# Tuning a minibinder against a DUF1854 protein

The target was a DUF1854 domain-containing protein from Paenibacillaceae, possibly represented here by a single domain.

Target sequence: MELIYLTQDNAQFWETEGHLLAVRVQEEEYPVVYLHCSFPHTSKEEYISVRTSENAEVGLIRCLSAFPEETAELLRKHMRLRYFAPSIERILEIKEEFGYSFWSVETSAGLCRFTVGRGTNVRMVSSKKVLITDVDGNRFQIEDISNLSAKEYRMLEMFL

Starting binder, 64 residues: MMTYEEYTEDEGFKEFYEELKDKYRERFGEDPDDKAVEMAYNLYLDGFSIEQVLEEWERYLEAQ

Predicted structure:
């Protein structure tokens, strides 16, 4: 399977009106892609897989330095939305409808509302930490579920 | 974002990692180092199978 390294010479990234990331690789346009960091802690700007919503790899970014600064900043923004999303401090409301759940939460960055779809999108990643992935691929975390009120925990419990 | 301690606290990943470690050793002749574990955990969170993780790591090594 052929690996395609993405650089400013073969790939143009832009943000859509819906604030999603798009890319054109040579002559092929991908209207929504996601940035998968291989090493989000140790080498966060290296070896980033660019994938479709079906997890098909469009190409690989060896390092953000392969792009001009304007593009690099756009890519950093979308990596932050996926890997460094703010921590949930309070759960205000979760409503379910048609297999989706609609969350209103308070975070360190303020009030956030997002939608969680079907599947394993709410998971315990330790004895106290919960990871939530919304339908757009943005991630949120609850650092310590023991800090939630009984009411908040009851809302969360049904997804665990 | 995730430390090595967080990897070891994820019970689902513990089970995944024990099988991954055996197949990793079979394929590469050594146990995974910290960087391999970091990639494996992030791929695991994205729903990758053990074979997909091994293939991605092998591809990474070849790119170095």
């Amino acid at each position: 399977m052929e690996l395609i390294y993405l650089t400013q010479d073969n790939a143009q990234f832009w943000e859509t009106e819906g604030h999603l990331l798009a890319v054109r690789v040579q002559e092929e346009e991908y209207p929504v892609v996601y940035l998968h960091c291989s090493f989000p802690h140790t080498s966060k700007e290296e070896y980033i897989s660019v994938r479709t919503s079906e997890n098909a790899e469009v190409g690989l970014i060896r390092c953000l330095s392969a792009f001009p600064e304007e593009t690099a900043e756009l890519l950093r923004k979308h990596m932050r939305l996926r890997y460094f999303a703010p921590s949930i401090e309070r759960i205000l409301e979760i409503k379910e409808e048609f297999g989706y759940s609609f969350w209103s939460v308070e975070t360190s960055a303020g009030l956030c509302r997002f939608t969680v779809g079907r599947g394993t999108n709410v998971r315990m990643v330790s004895s106290k930490k919960v990871l939530i992935t919304d339908v757009d691929g943005n991630r949120f975390q609850i650092e310590d579920i023991s800090n939630l009120s009984a009411k908040e925990y009851r809302m969360l419990e049904m997804f665990l | 974002m995730m430390t090595y301690e967080e990897y070891t606290e994820d019970e689902g990943f513990k089970e995944f990692y024990e099988e991954l470690k055996d197949k990793y050793r079979e394929r590469f002749g050594e146990d995974p180092d910290d960087k391999a574990v970091e990639m494996a955990y992030n791929l695991y969170l994205d729903g990758f199978s053990i074979e997909q993780v091994l293939e991605e790591w092998e591809r990474y090594l070849e790119a170095q």

The site on the target comprised the loop from Ser38 to Ser43, strands carrying His36, Tyr47, Arg51, Arg123 and Arg139, and a helix bearing Arg82 and Tyr83. The binder approached it mainly with its third and fourth helices.

All structures and outcomes here were computed, and statements about binding reflect predicted interface quality, untested by experiment. Each round made one change to the working design, the best so far, and was compared with it.

## Round 1: T3K

T3K left the ranking about the same and was not kept. Thr3, in the binder's opening loop, had only grazed the target's His41, and lysine found no steady partner. Neighbouring Met1 and Met2 lost contacts too, suggesting that this end contributed little.

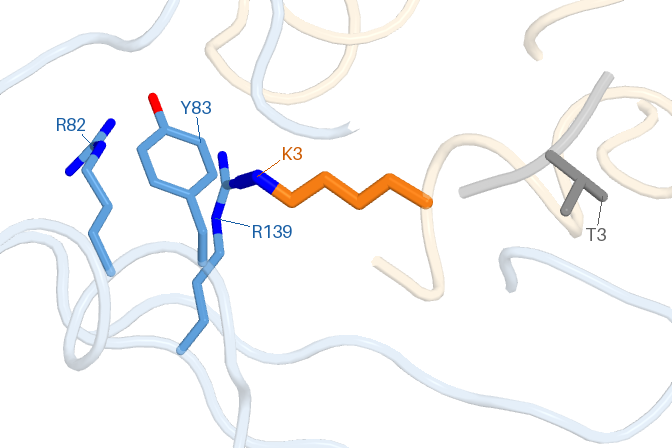
T3K near the target's Arg82, Tyr83 and Arg139, with the old binder laid onto the new pose, the old side chain gray, the new one orange and target residues blue. These views use one predicted model apiece and draw its polar contacts as dashes; the text counts only contacts that most of the models share.

## Round 2: E38W

E38W was predicted to weaken binding greatly. Glu38, on the binder's third helix, had lain against the target's loop from Phe39 to Thr42, hydrogen-bonding to Thr42 and to the backbone of His41 and Thr42. The variant could not be placed reliably. A bulky indole presumably could not replace a carboxylate accepting hydrogen bonds from that loop.

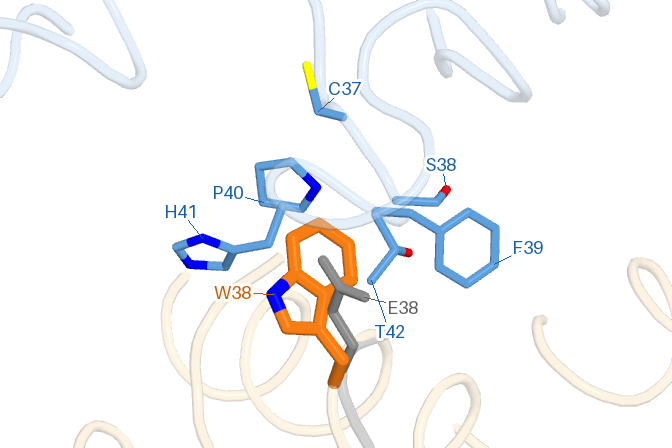
E38W laid onto the earlier pose, beside target residues Cys37 to Thr42.

## Round 3: E38R

With E38R, the binder was less likely to bind, by the model. Its placement was again uncertain. Arginine is polar, but its positive side chain donates hydrogen bonds, probably the opposite of what the target's backbone required here.

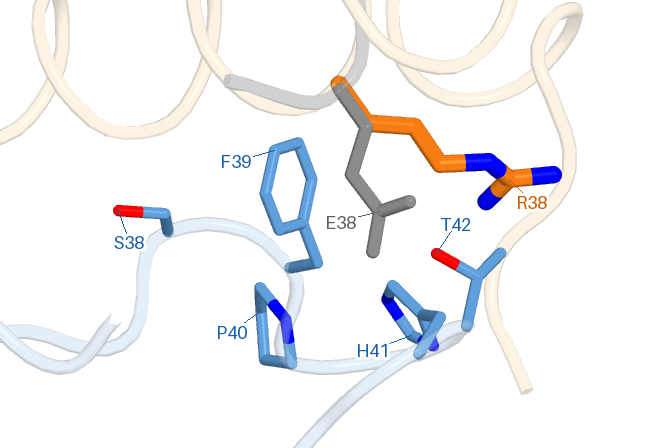
E38R laid onto the earlier pose, beside target residues Ser38 to Thr42.

## Round 4: W57F

W57F ranked far lower. Trp57, on the binder's fourth helix, had rested against the target's Phe39, and the variant had no dependable pose. Phenylalanine is smaller and lacks a polar group, which may have mattered at the interface or within the binder, but the contacts did not settle the cause.

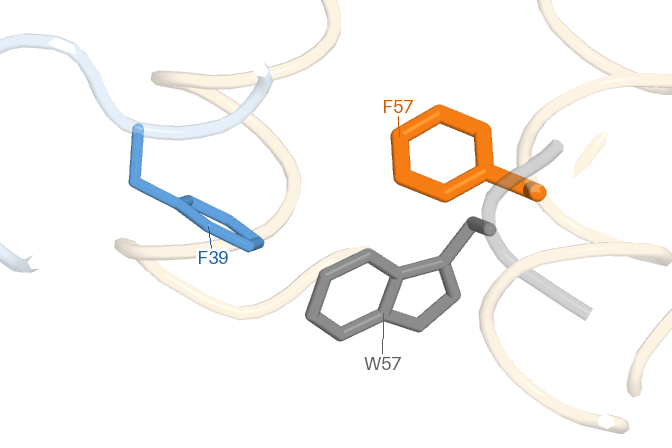
W57F beside the target's Phe39.

## Round 5: Y60L

The Y60L change was predicted to weaken binding. Further along the fourth helix, Tyr60 had packed against the target's Phe39 and Tyr47 and shared a backbone hydrogen bond with Tyr47. Leucine left the docking uncertain, perhaps because it lacked the reach and flat face to span both rings.

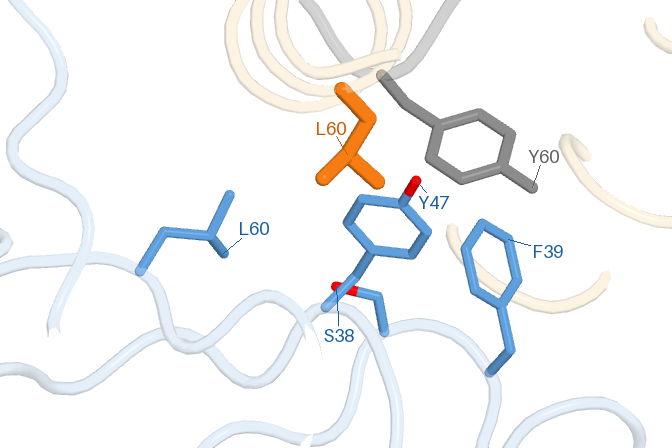
Y60L among the target's Ser38, Phe39, Tyr47 and Leu60.

## Round 6: D46F

D46F ranked lower. Asp46, on the binder's third helix, had formed salt bridges with the target's Arg82 and Arg139 and a hydrogen bond with His36. No convincing arrangement emerged with phenylalanine, which would have deprived those arginines of their negative partner.

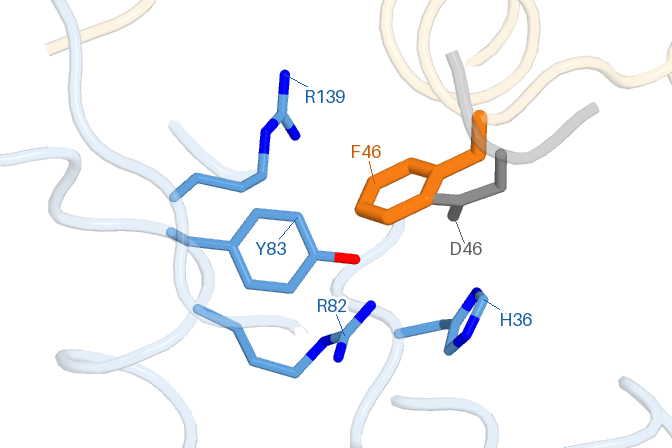
D46F among the target's His36, Arg82, Tyr83 and Arg139.

## Round 7: N42Y

N42Y was predicted to strengthen binding and became the working design. Asn42, on the binder's third helix, had touched only the target's Pro40. Tyrosine kept that contact, extended the packing to His41 and Tyr83, and hydrogen-bonded to His41. A larger ring with a polar tip seemed to suit this patch, outweighing a lost contact between the binder's Arg59 and the target's Leu3.

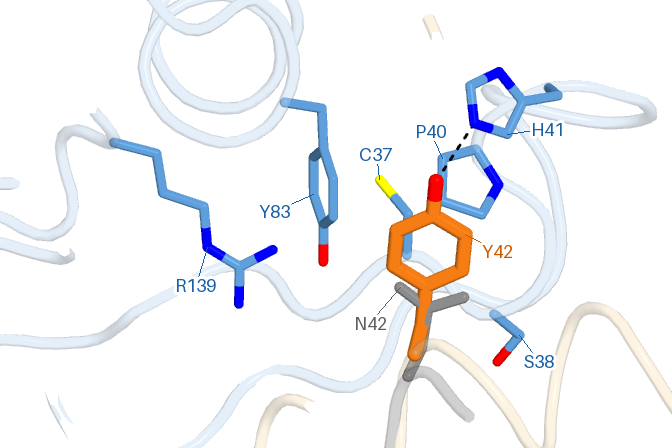
N42Y with the target's Pro40, His41 and Tyr83 among its neighbours.

## Round 8: M1Q

M1Q made no clear difference to predicted binding and was set aside. The binder's Met1 had leaned on the target's His41 and Phe84, whereas glutamine merely brushed His41. Elsewhere, the binder's Asp46 gained packing against the target's His36. The terminal hydrophobic contact appeared dispensable.

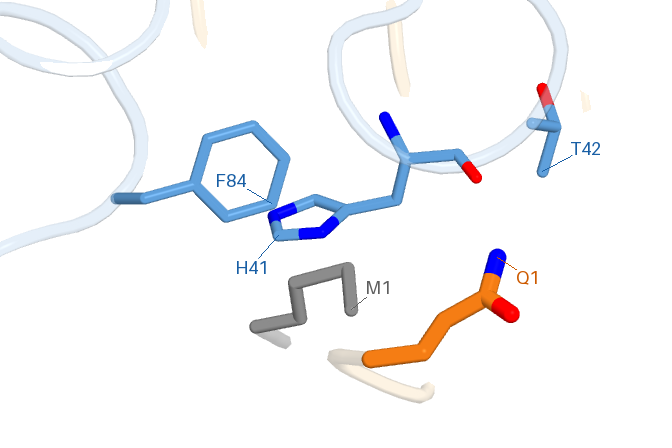
M1Q near the target's His41, Thr42 and Phe84.

## Round 9: M39L

By the model, M39L made the binder less likely to bind. Met39, on its third helix, had reached the target's Phe39 and Tyr47, while leucine retained only Phe39. The shorter, branched side chain probably fitted less well, and new packing of the binder's Asp46 on the target's His36 did not compensate.

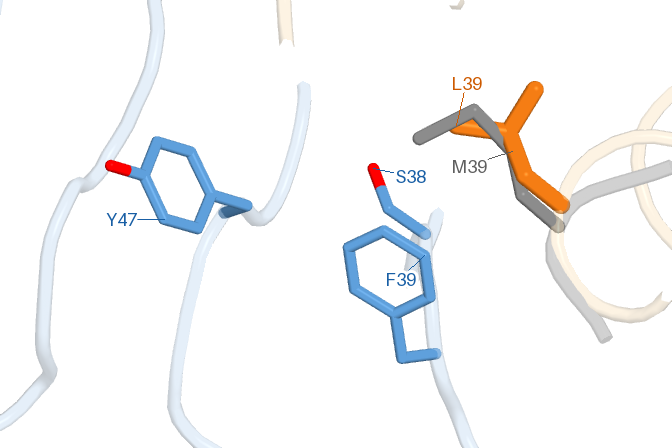
M39L beside the target's Ser38, Phe39 and Tyr47.

## Round 10: E38R

Tried again with Tyr42 in the binder, E38R ranked far lower. Glu38 had still been gripping the target's His41 and Thr42, and arginine once more gave no trustworthy pose. The neighbouring tyrosine evidently could not offset the charge reversal.

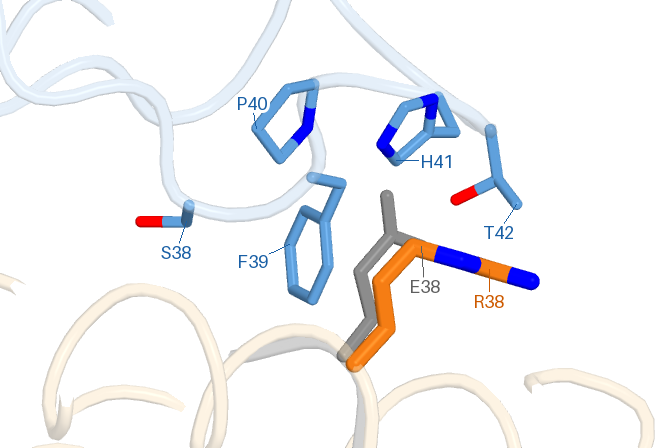
E38R overlaid on the preceding design's pose, against target residues Ser38 to Thr42.

## Round 11: E56M

E56M ranked higher and was carried forward. Glu56, on the binder's fourth helix, had initially formed a salt bridge with the target's Arg51, but by now only skimmed it and Tyr47. Methionine packed against the target's Ser49 and Leu60, plausibly replacing an underused charge with useful nonpolar contact.

The pose also shifted, so the gain may not have been purely local. The binder's Asp10 gained a salt bridge to the target's Arg123, and its Lys35 and Leu45 gained hydrogen bonds to the target's Thr42 and Arg139, respectively. Meanwhile, the binder's Met39 lost its packing on the target's Tyr47, and its Asp10 and Tyr60 lost backbone hydrogen bonds.

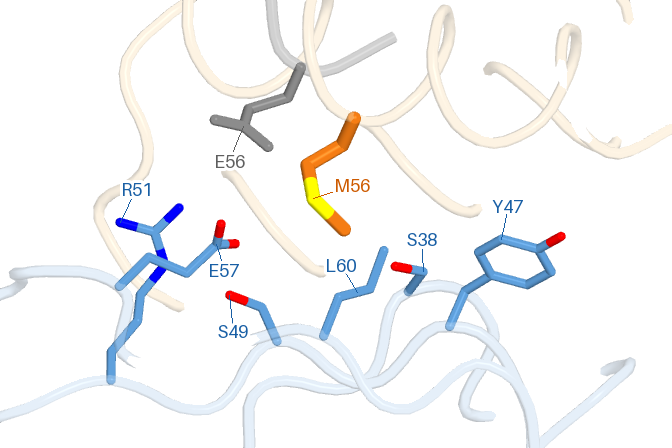
E56M near the target's Tyr47, Ser49, Arg51 and Leu60.

## Round 12: Q52E

Predicted binding was essentially unchanged by Q52E, so it was dropped. Gln52, on the binder's fourth helix, had sat loosely beside the target's Arg51 and Asn55. Glutamate made a salt bridge to Arg51, but the target's Arg123 lost its salt bridge with the binder's Asp10 and its packing with Tyr44. Gains and losses may have cancelled.

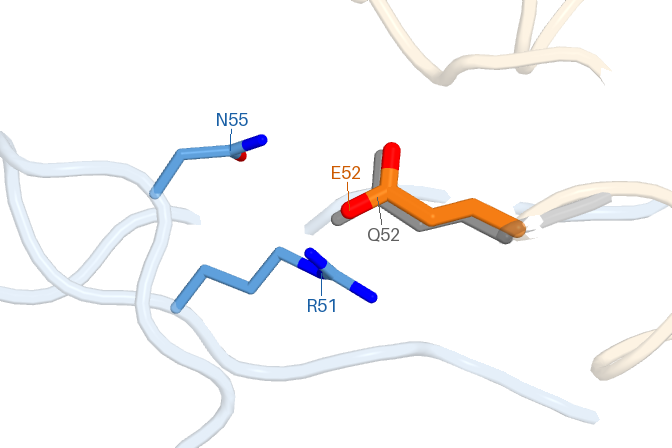
Q52E beside the target's Arg51 and Asn55.

## Round 13: D10P

D10P was predicted to weaken binding. Asp10, in a binder loop, had paired with the target's Arg123 and packed on Val125, while proline scarcely reached Met124. The binder's Tyr44 also let go of Arg123, and its Leu45 lost the hydrogen bond to the target's Arg139. Removing the charge, constraining the loop, or both could have loosened this side.

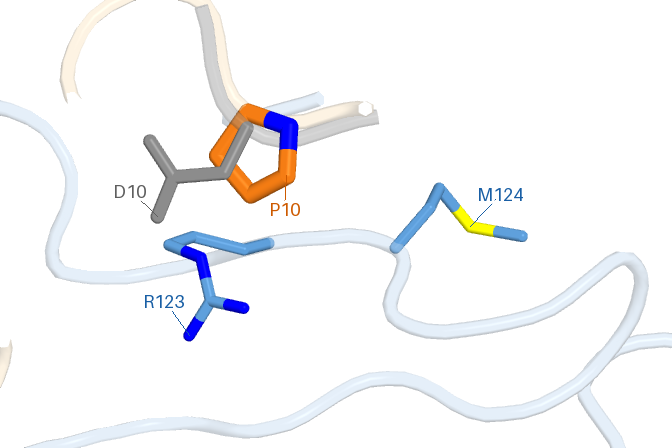
D10P near the target's Arg123 and Met124, with the old binder laid onto the new pose.

## Round 14: W57Y

W57Y ranked about level with the working design, which kept tryptophan. Tyrosine held no steady contact, giving up Trp57's packing on the target's Phe39. The binder's Gln64 gained a hydrogen bond to the target's Tyr47, while its Leu45 lost the one to Arg139. Packing on Phe39 therefore seemed an insufficient explanation for W57F. A polar group on the ring may have mattered, although the two variants were tried in different backgrounds.

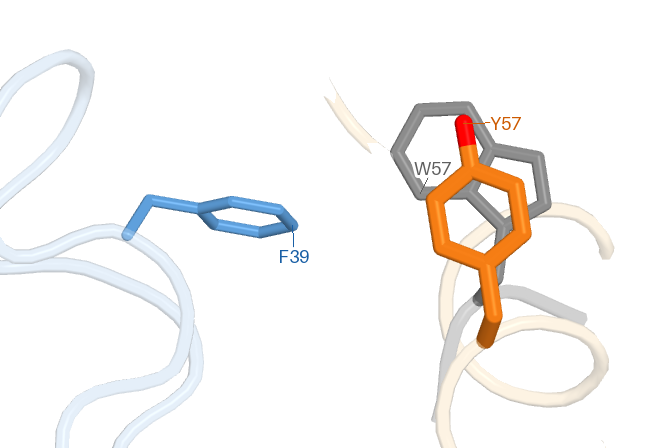
W57Y near the target's Phe39.

## Round 15: E38Q

With E38Q, the binder was much less likely to bind, by the model. Glu38 had retained its hydrogen bonds to the target's His41 and Thr42, and glutamine yielded no reliable placement. Since the two side chains are nearly the same shape, this pointed to the charged carboxylate itself.

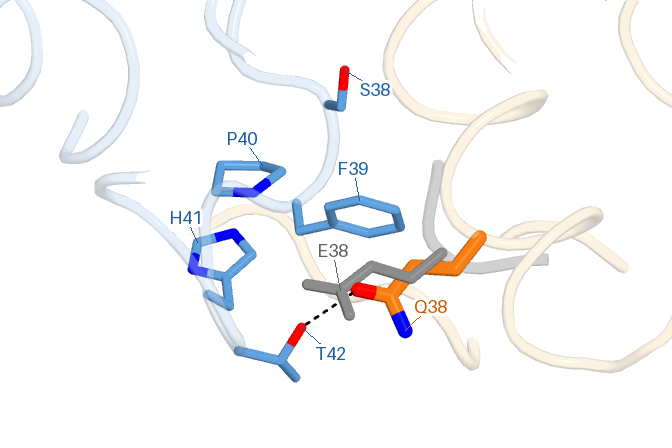
E38Q beside target residues Ser38 to Thr42.

## Round 16: V37L

V37L ranked higher and joined the working design. Neither valine nor leucine at this position on the binder's third helix touched the target steadily, so contacts did not explain the gain. Leucine generally favours helices more than valine and may have steadied the one carrying Glu38.

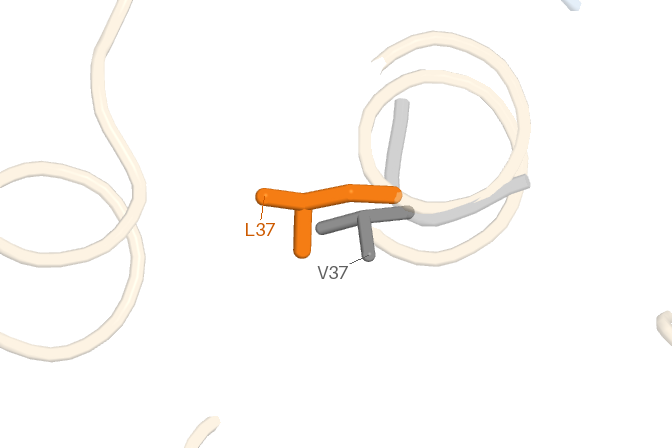
V37L, with no target residue close enough to be drawn.

## Round 17: E38N

E38N was predicted to weaken binding sharply. Where Glu38 had hydrogen-bonded into the target's loop, the shorter, neutral asparagine only grazed Ser38, Phe39 and Thr42. The binder's Lys35 and Tyr42 lost their hydrogen bonds to that loop too, and new packing of its Phe48 and Met56 on the target's Ser49 did not compensate. Glu38 apparently helped hold its neighbours in place.

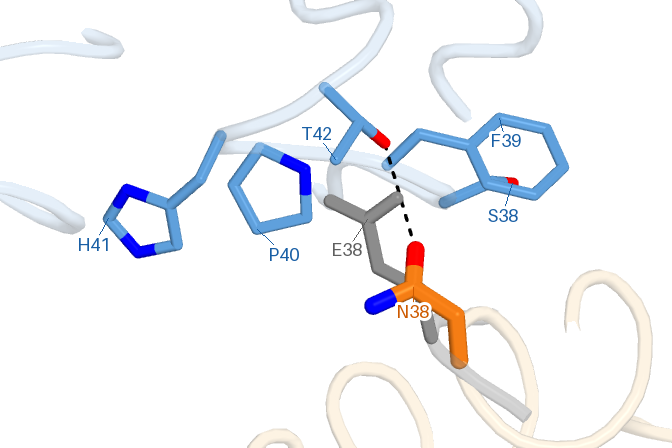
E38N beside target residues Ser38 to Thr42.

## The final design

The best design combined N42Y, E56M and V37L. It ranked far higher than the start, and its interface was predicted with confidence.

Final sequence: MMTYEEYTEDEGFKEFYEELKDKYRERFGEDPDDKALEMAYYLYLDGFSIEQVLEMWERYLEAQ

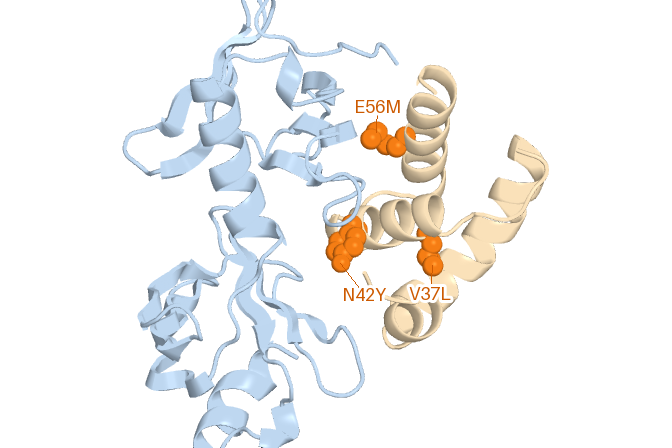
The whole final complex, with the target pale blue, the binder pale orange and the side chains changed by V37L, N42Y and E56M as orange spheres.

## What this target wants from a binder

Above all, the predictions favoured glutamate at binder position 38, hydrogen-bonded into the target's loop at His41 and Thr42. Bulky, positive and neutral amide replacements all ranked lower. They also favoured acidic partners for the target's arginines: Asp46 for Arg82 and Arg139, and Asp10 for Arg123.

Around these anchors, the model preferred side chains with reach: Tyr42 against the target's Pro40, His41 and Tyr83, Met39 and Tyr60 around its Phe39, and Met56 on its Leu60. Binder position 57 accepted tryptophan or tyrosine, and leucine was preferred to valine at 37, away from the interface.

The changes to avoid, on these predictions, were replacing the binder's Glu38 or introducing leucine at 39 or 60, phenylalanine at 46 or 57, or proline at 10. The changes tried at its N-terminus, and an added salt bridge from position 52, offered no clear predicted gain.